Reading swaps in a minibinder for a bacteriophage protein

The target is a bacteriophage protein, or possibly one domain of it: MPYIIQNVQGPAPLAVGERIWGDATEIDFGAMTSCIALVEQTPGQPTSVRGIHLSIVSADGTPVYDPASNVAGQVGTIMQPSGNLRACLGRIDVWQASESQQLRDFFAGLMQSLDMTTWVPLPDGNLRVRFNGGVIQYREGTGAWIDV

The starting binder is a helical design of 80 residues: DERYRRFLDFYERNYGDEEDGREFFEALLDLADSPFEAFSWLSKLVAEYDDEHLRRYRRALEDNWGDLEREVKRRREERQ

Predicted complex (target, then binder):
């Protein structure tokens, strides 16, 4: 089965689980134990944030770097060039320092393709994001909102 | 795959064991050649059996991916 990123819609905080993307004023990614989140100010919606929650594997065991799945292409369709604020958050350490060369190469290529220069490496924990006051903000668990 | 059949045989002989899963993970990690293969085998079991333990085990692999990678590599290197 290919690795597919699916859209969800709903009220804020929008629950964006693994292999899901959506737009909301606030997104709840849930627990980030081995995953990363790609976020941007939603194009055309100045108070919304767009988020993509990427896992290393699909439920079937298909790796995120699977060529047939073309996850990078799916991400590019969701997060097209826009000049909007963007960030990568979460377990960046797990991806960037993976024992798998294929996963390391996938991560590096993805960051380059998105021109993603803002990285927020985080430990295990719940992650929320929002767009507020002209910036993307994130929150770990019940902590304070922090500017990206 | 002969390694998957050996793993499946082990699982079926021990099906219903509710302990901490130590023997399950030992067999999985001893037989799988990569973390992706280990996860894939466990996902097949989750699809085949309606067992909450298997879903918890799969969650545990995801939650500890770095440790999984290092341990699978260590065991593979010991076999060679």

The site centres on a target loop carrying hydrophobic Ile56 and Val57, with acidic Glu18, Asp60 and Glu99 around them. The binder meets it with its third and fourth helices. All structures and binding effects here come from computation, and none is an experimental finding. Each round makes two swaps in the best design so far, initially the starting binder.

Ser43, in helix 3, hydrogen-bonds to the target's Ala59 backbone and rests against Asp60, while Trp65, in helix 4, covers target Ile56, Val57 and Val94. Do alanine in place of Ser43 and phenylalanine in place of Trp65 strengthen or weaken the complex? They are predicted to weaken it greatly, leaving no reliable binding arrangement. The smaller ring may cover the hydrophobic patch less well, though neither swap is tested alone.

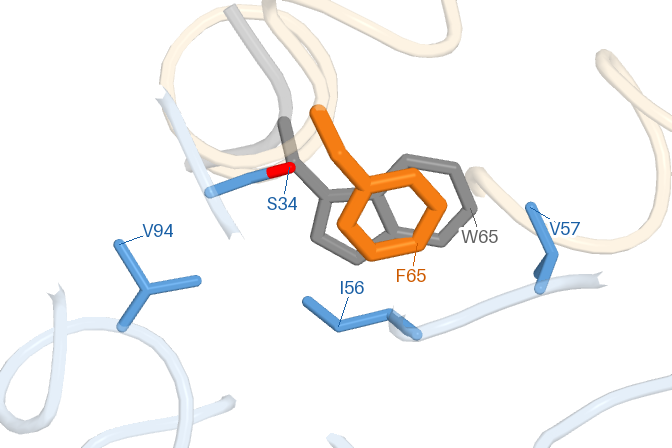
Phenylalanine (orange, the new side chain) in place of Trp65 (gray, the old), with target Ile56, Val57 and Val94 in blue. Throughout, dashed lines are the polar contacts of just the one model drawn; a bond that most other predictions lack is treated as absent in the text.

Phe36, in helix 3, nestles among target Ile56, Val57, Pro63 and Tyr65, sharing the first two with binder Trp65. With serine in place of Phe36 and leucine in place of Trp65, is binding increased, decreased or unchanged? Predicted binding is sharply decreased, and the binder's placement becomes uncertain. Losing both aromatic rings probably exposes much of the patch.

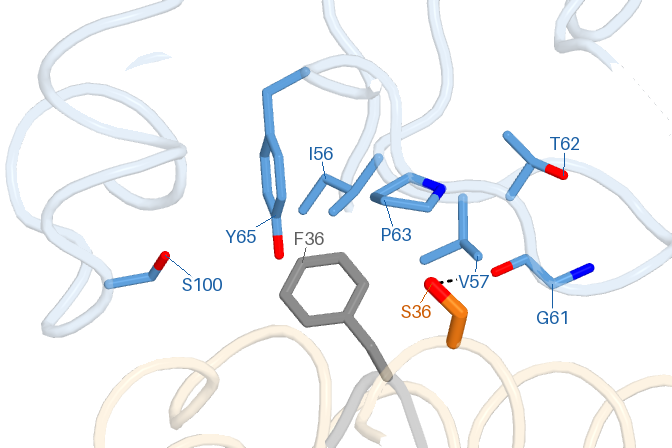
Serine in place of Phe36, near target Ile56, Val57, Pro63 and Tyr65.

In helix 4, Asp63 hydrogen-bonds to target Thr33, and Arg70 grazes target Glu99. How does a variant with proline in place of Asp63 and methionine in place of Arg70 bind? It is modelled to bind far more weakly than the best design so far, with no clear docking position. Proline removes the hydrogen-bonding side chain and may also kink the helix.

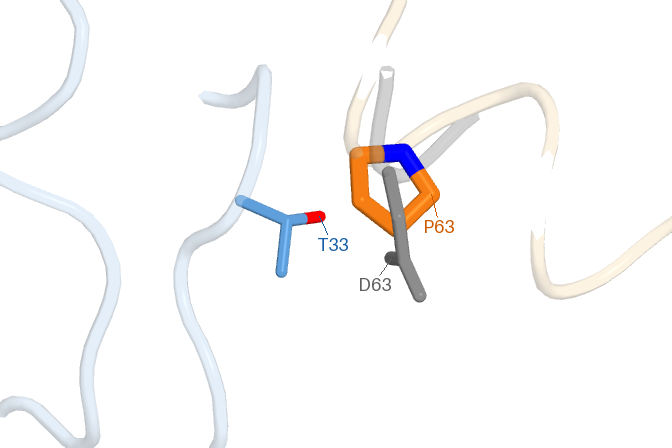
Proline in place of Asp63, beside target Thr33.

Phe36 lies on the hydrophobic patch, whereas Arg58, in helix 4, only brushes target Ala59. Do lysine in place of Phe36 and valine in place of Arg58 give the target a stronger partner? No, the prediction is a much weaker one that finds no definite seat. Burying a charge among nonpolar residues is a likely cost.

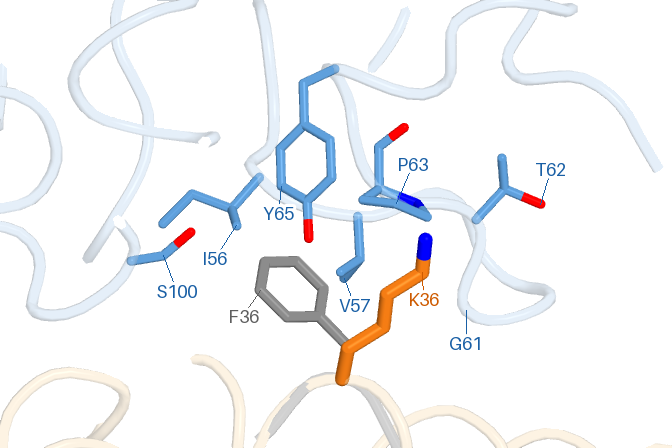
Lysine in place of Phe36, overlaid on the earlier pose near target Ile56, Val57, Pro63 and Tyr65.

Trp41, in helix 3, has no lasting contact with the target, while Ser43 meets target Ala59 and Asp60. Do phenylalanine in place of Trp41 and lysine in place of Ser43 tend to improve or spoil binding? They spoil predicted binding badly, and no dependable complex emerges. Lysine may be too long so near the loop, or the smaller ring may disturb the binder's own packing.

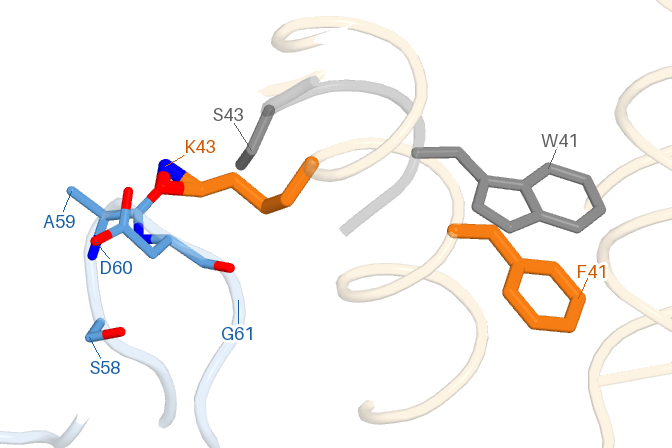
Lysine in place of Ser43 and phenylalanine in place of Trp41, with target Ala59 and Asp60.

Asp63 bonds to target Thr33, and Glu69, further along helix 4, hydrogen-bonds to target Ser98 and the Glu99 backbone. Do leucine in place of Asp63 and aspartate in place of Glu69 strengthen or weaken the complex? They weaken the modelled complex severely, leaving its geometry in doubt. Leucine's side chain cannot hydrogen-bond, and aspartate keeps the charge but may lack the reach.

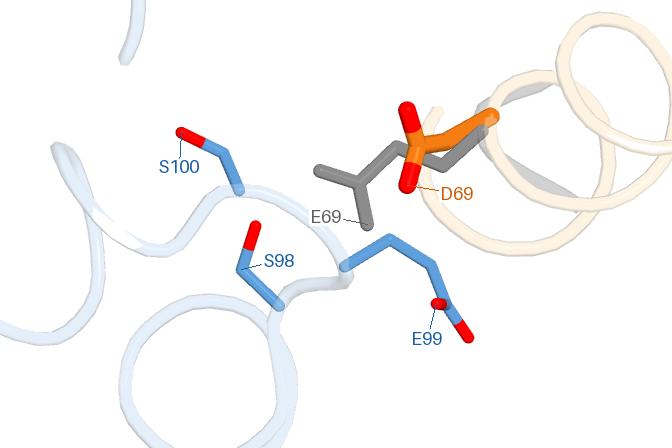
Aspartate in place of Glu69, overlaid on the earlier pose by target Ser98, Glu99 and Ser100.

Glu62, in helix 4, bonds through its backbone to target Ser34 but lies near the like charge of target Glu18. Glu69 holds target Ser98 and Glu99. With leucine in place of Glu62 and glutamine in place of Glu69, does binding rise, fall or hold? Computed binding falls steeply, with no trustworthy placement. The earlier contacts do not explain this, since a repulsion is removed and glutamine can still hydrogen-bond.

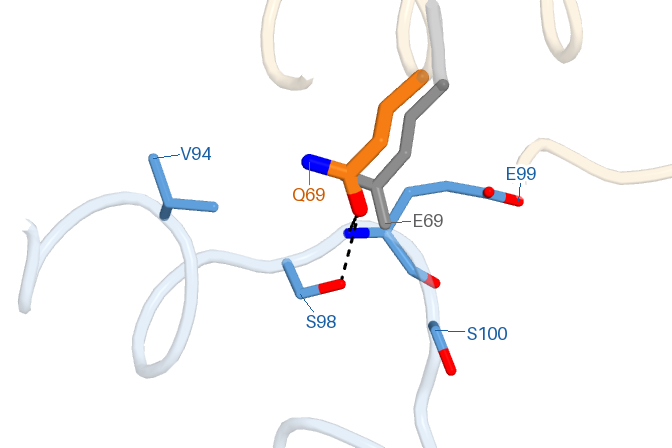
Glutamine in place of Glu69, near target Ser98 and Glu99.

Lysine in place of Glu62 reverses the charge beside target Glu18, and phenylalanine in place of Trp65 shrinks the ring over target Ile56, Val57 and Val94. How does this variant bind? It is predicted to bind far more weakly, without settling convincingly on the target. Lost packing may outweigh any new attraction.

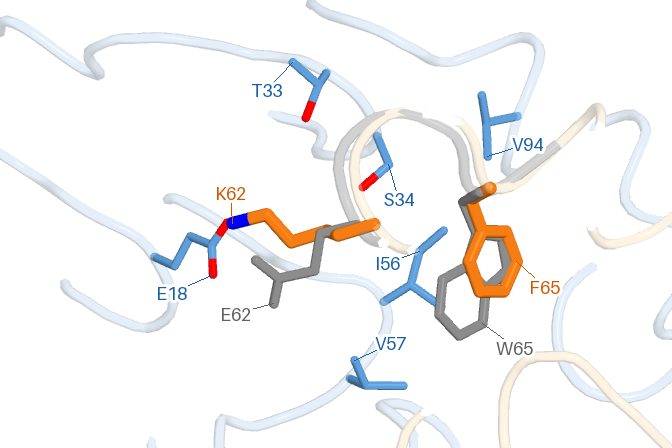
Lysine in place of Glu62 and phenylalanine in place of Trp65, with target Glu18, Ile56, Val57 and Val94.

Consider asparagine in place of Glu62, next to target Glu18 and Ser34, with tyrosine in place of Glu69, next to target Ser98 and Glu99. Does the target gain a stronger partner? No, a far weaker one is predicted, its orientation unresolved. A stiff ring may be unable to reproduce glutamate's hydrogen bonds.

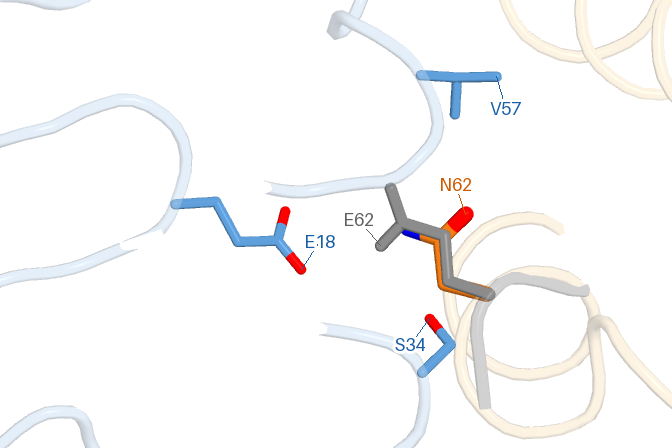
Asparagine in place of Glu62, overlaid on the earlier pose near target Glu18, Ser34 and Val57.

Ser43 and Glu69 both bond to the target's backbone, at Ala59 and Glu99 respectively. Do lysine in place of Ser43 and asparagine in place of Glu69 improve or spoil binding? They are expected to spoil it greatly, and no credible fit appears. Plausibly lysine crowds one loop while asparagine falls short of the other.

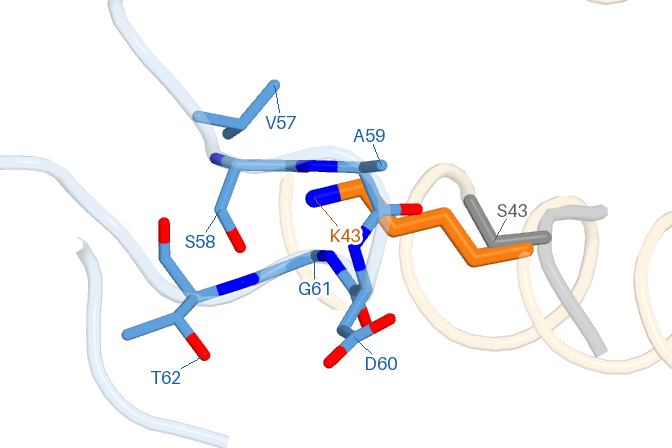
Lysine in place of Ser43, overlaid on the earlier pose by target Ala59, Asp60 and Gly61.

Phe39, in helix 3, leans on target Val57 and Gly61, and Arg58 skims target Ala59. Do tyrosine in place of Phe39 and lysine in place of Arg58 strengthen or weaken the complex? They weaken it in the prediction. Tyrosine keeps the same partners and lysine gains a hydrogen bond to the target's Ala59 backbone, so the contacts leave the loss unexplained.

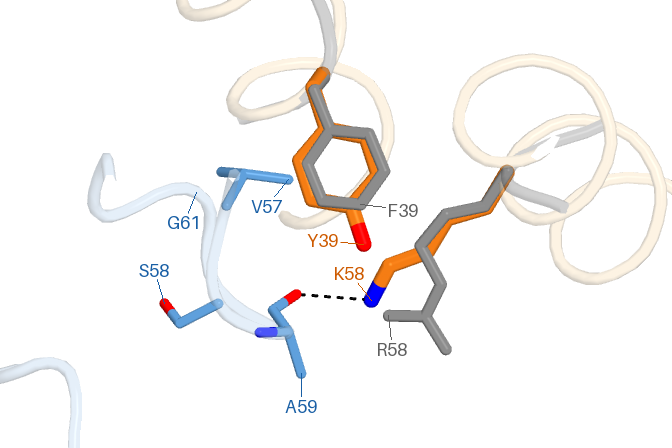
Tyrosine in place of Phe39 and lysine in place of Arg58, with target Val57, Ala59 and Gly61.

Phe36 and Phe39 both press on target Val57. With methionine in place of Phe36 and leucine in place of Phe39, is binding increased, decreased or unchanged? Modelled binding is greatly decreased, and the interface is ill defined. Both replacements are hydrophobic, which suggests that shape also matters in at least one position.

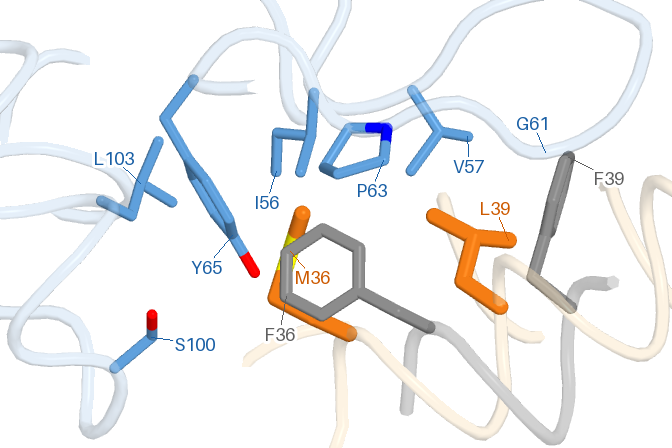
Methionine in place of Phe36 and leucine in place of Phe39, near target Ile56, Val57 and Pro63.

Phe39 touches target Val57 and Gly61, while Ala47, later in helix 3, has no regular target partner. How does a variant with alanine in place of Phe39 and arginine in place of Ala47 bind? It is predicted to bind more tightly, and becomes the best design so far. Ala39 still touches target Val57, and Arg47 forms a salt bridge with target Asp60. Binder Ser43 and Arg58 gain hydrogen bonds to the target backbone at Gly61 and Ser58 respectively. The charge pair may help, and alanine may let the loop settle closer, but their contributions cannot be separated.

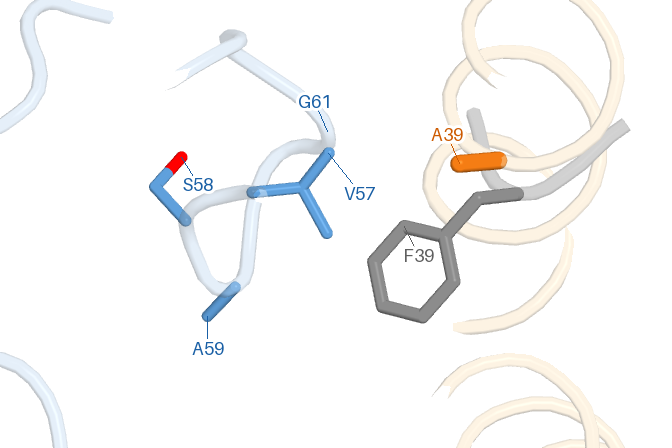
Alanine in place of Phe39, beside target Val57 and Gly61.

In helix 4, Arg59 forms a salt bridge with target Glu18, and Asp63 bonds to target Thr33. Do phenylalanine in place of Arg59 and asparagine in place of Asp63 make a stronger partner? No, the computed partner is much weaker and cannot be placed with confidence. Losing the salt bridge is a plausible cause.

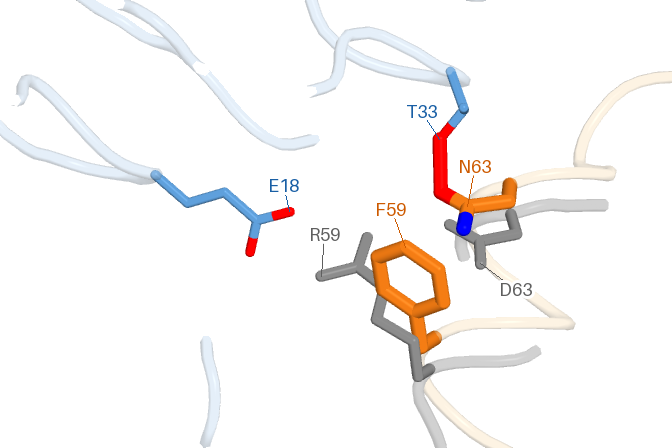
Asparagine in place of Asp63 and phenylalanine in place of Arg59, with target Glu18 and Thr33.

Arg47 pairs with target Asp60, and Asp63 with target Thr33. Do asparagine in place of Arg47 and arginine in place of Asp63 tend to improve or spoil binding? They spoil predicted binding severely, leaving the docking uncertain. Neutral asparagine cannot keep the salt bridge, and arginine may be too bulky beside the threonine.

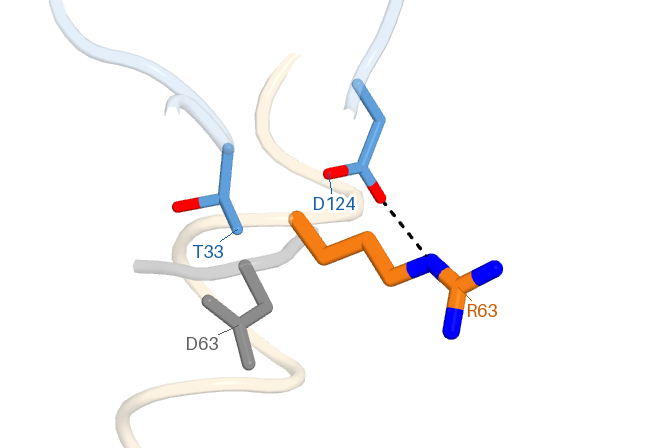
Arginine in place of Asp63, with target Thr33 and Asp124.

Ser43 now bonds to the target backbone at Ala59 and Gly61, and Arg58 does so at Ser58. Do alanine in place of Ser43 and phenylalanine in place of Arg58 strengthen or weaken the complex? They strengthen the modelled complex, and both are kept. Those hydrogen bonds vanish, as does a contact between binder Glu62 and target Val57, but Ala43 stays against target Asp60 and Phe58 lies on target Ala59. Nonpolar packing may repay more than bonds that water could also supply. Alanine's acceptance here points suspicion at the Trp65 swap in the first round, although the surroundings have changed.

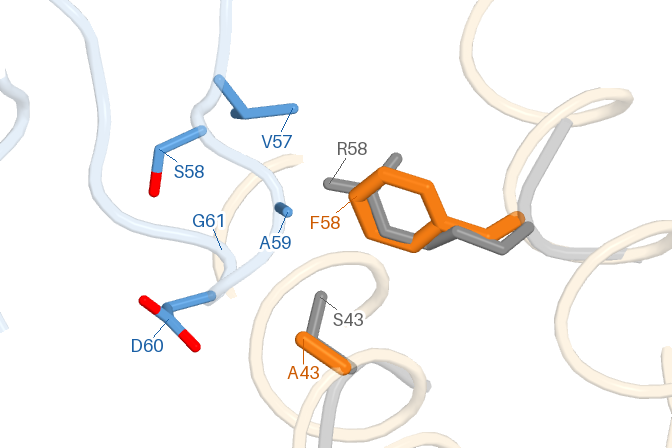
Alanine in place of Ser43 and phenylalanine in place of Arg58, near target Val57, Ala59 and Asp60.

Phe36 rests on the hydrophobic patch, and Arg59 pairs with target Glu18. With leucine in place of Phe36 and methionine in place of Arg59, does binding rise, fall or hold? Predicted binding falls sharply, and the binder has no settled position. Leucine probably fills the patch less well, and uncharged methionine cannot keep the salt bridge.

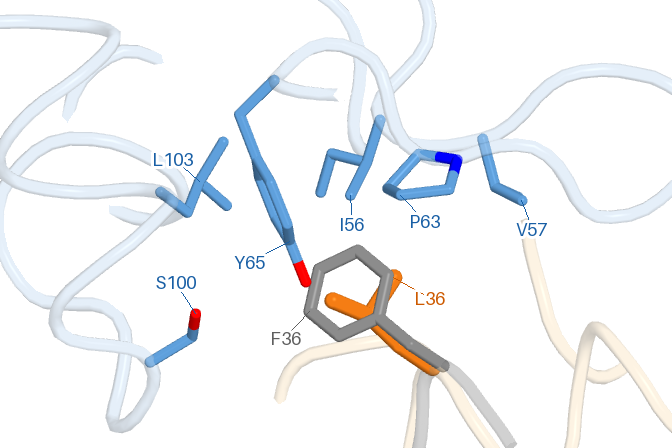
Leucine in place of Phe36, near target Ile56, Val57, Pro63 and Tyr65.

Ser40, in helix 3, just reaches target Gly61, and Glu52 sits in a binder loop without a consistent target contact. How does a variant with alanine in place of Ser40 and proline in place of Glu52 bind? It is predicted to bind more tightly, and both swaps carry forward. Their contacts are unchanged, so the benefit may be internal: alanine favors helices, and proline can stiffen a loop.

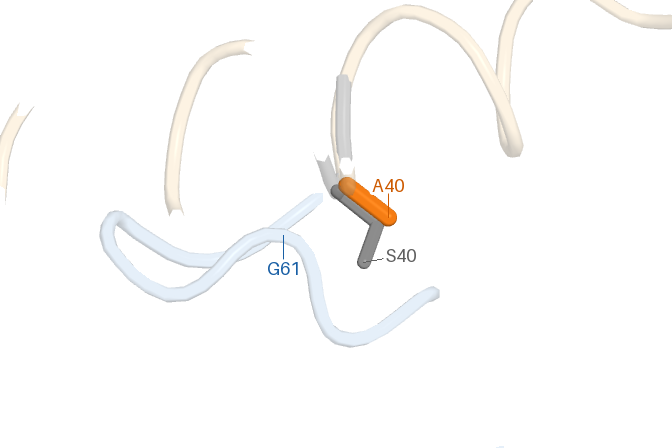
Alanine in place of Ser40, beside target Gly61.

Arg6, in helix 1, and Ala27, in helix 2, have no regular target partners. Do alanine in place of Arg6 and valine in place of Ala27 give the target a stronger partner? No, a roughly equivalent one is predicted, and neither swap is kept. Both new residues stay off the interface, which probably explains the lack of effect.

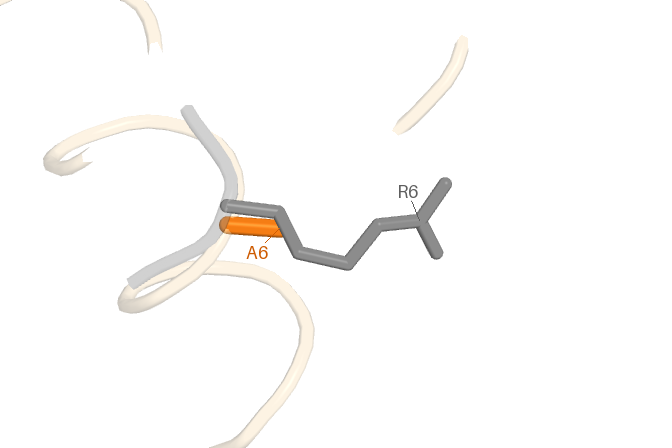
Alanine in place of Arg6, with no target residue close enough to be drawn.

The best design overall carries Ala39, Ala40, Ala43, Arg47, Pro52 and Phe58, and is predicted to bind far better than the start, through a confidently modelled interface: DERYRRFLDFYERNYGDEEDGREFFEALLDLADSPFEAAAWLAKLVREYDDPHLRRYFRALEDNWGDLEREVKRRREERQ

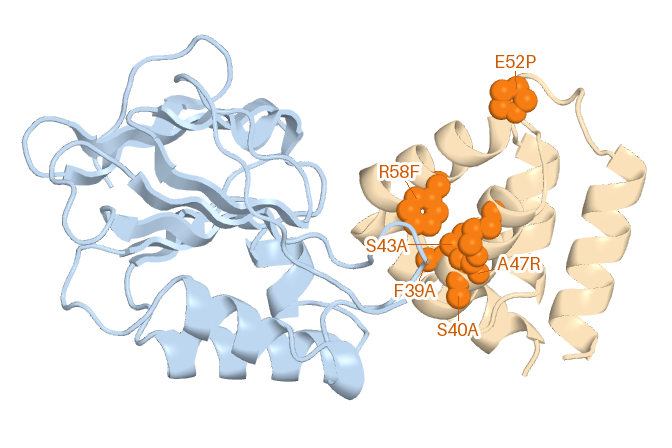
The final complex, with the target pale blue, the binder pale orange and side chains that differ from the start as orange spheres.

The predictions favor aromatic cover for the target's hydrophobic patch: binder Phe36 and Trp65 over Ile56 and Val57, and Phe58 against Val57 and Ala59. Small alanines suit binder positions 39, 40 and 43, facing the same loop. Around the rim, positive Arg47, Arg59 and Lys73 pair with target Asp60, Glu18 and Glu99 respectively, while Asp63 hydrogen-bonds to target Thr33 and Glu69 to target Ser98 and Glu99. Because the swaps come in pairs, each position's role is an inference. Even so, the predictions argue against nonaromatic residues at 36, smaller ones at 65, lysine at 43, losing the charge at 59, and even conservative replacements of Asp63 or Glu69.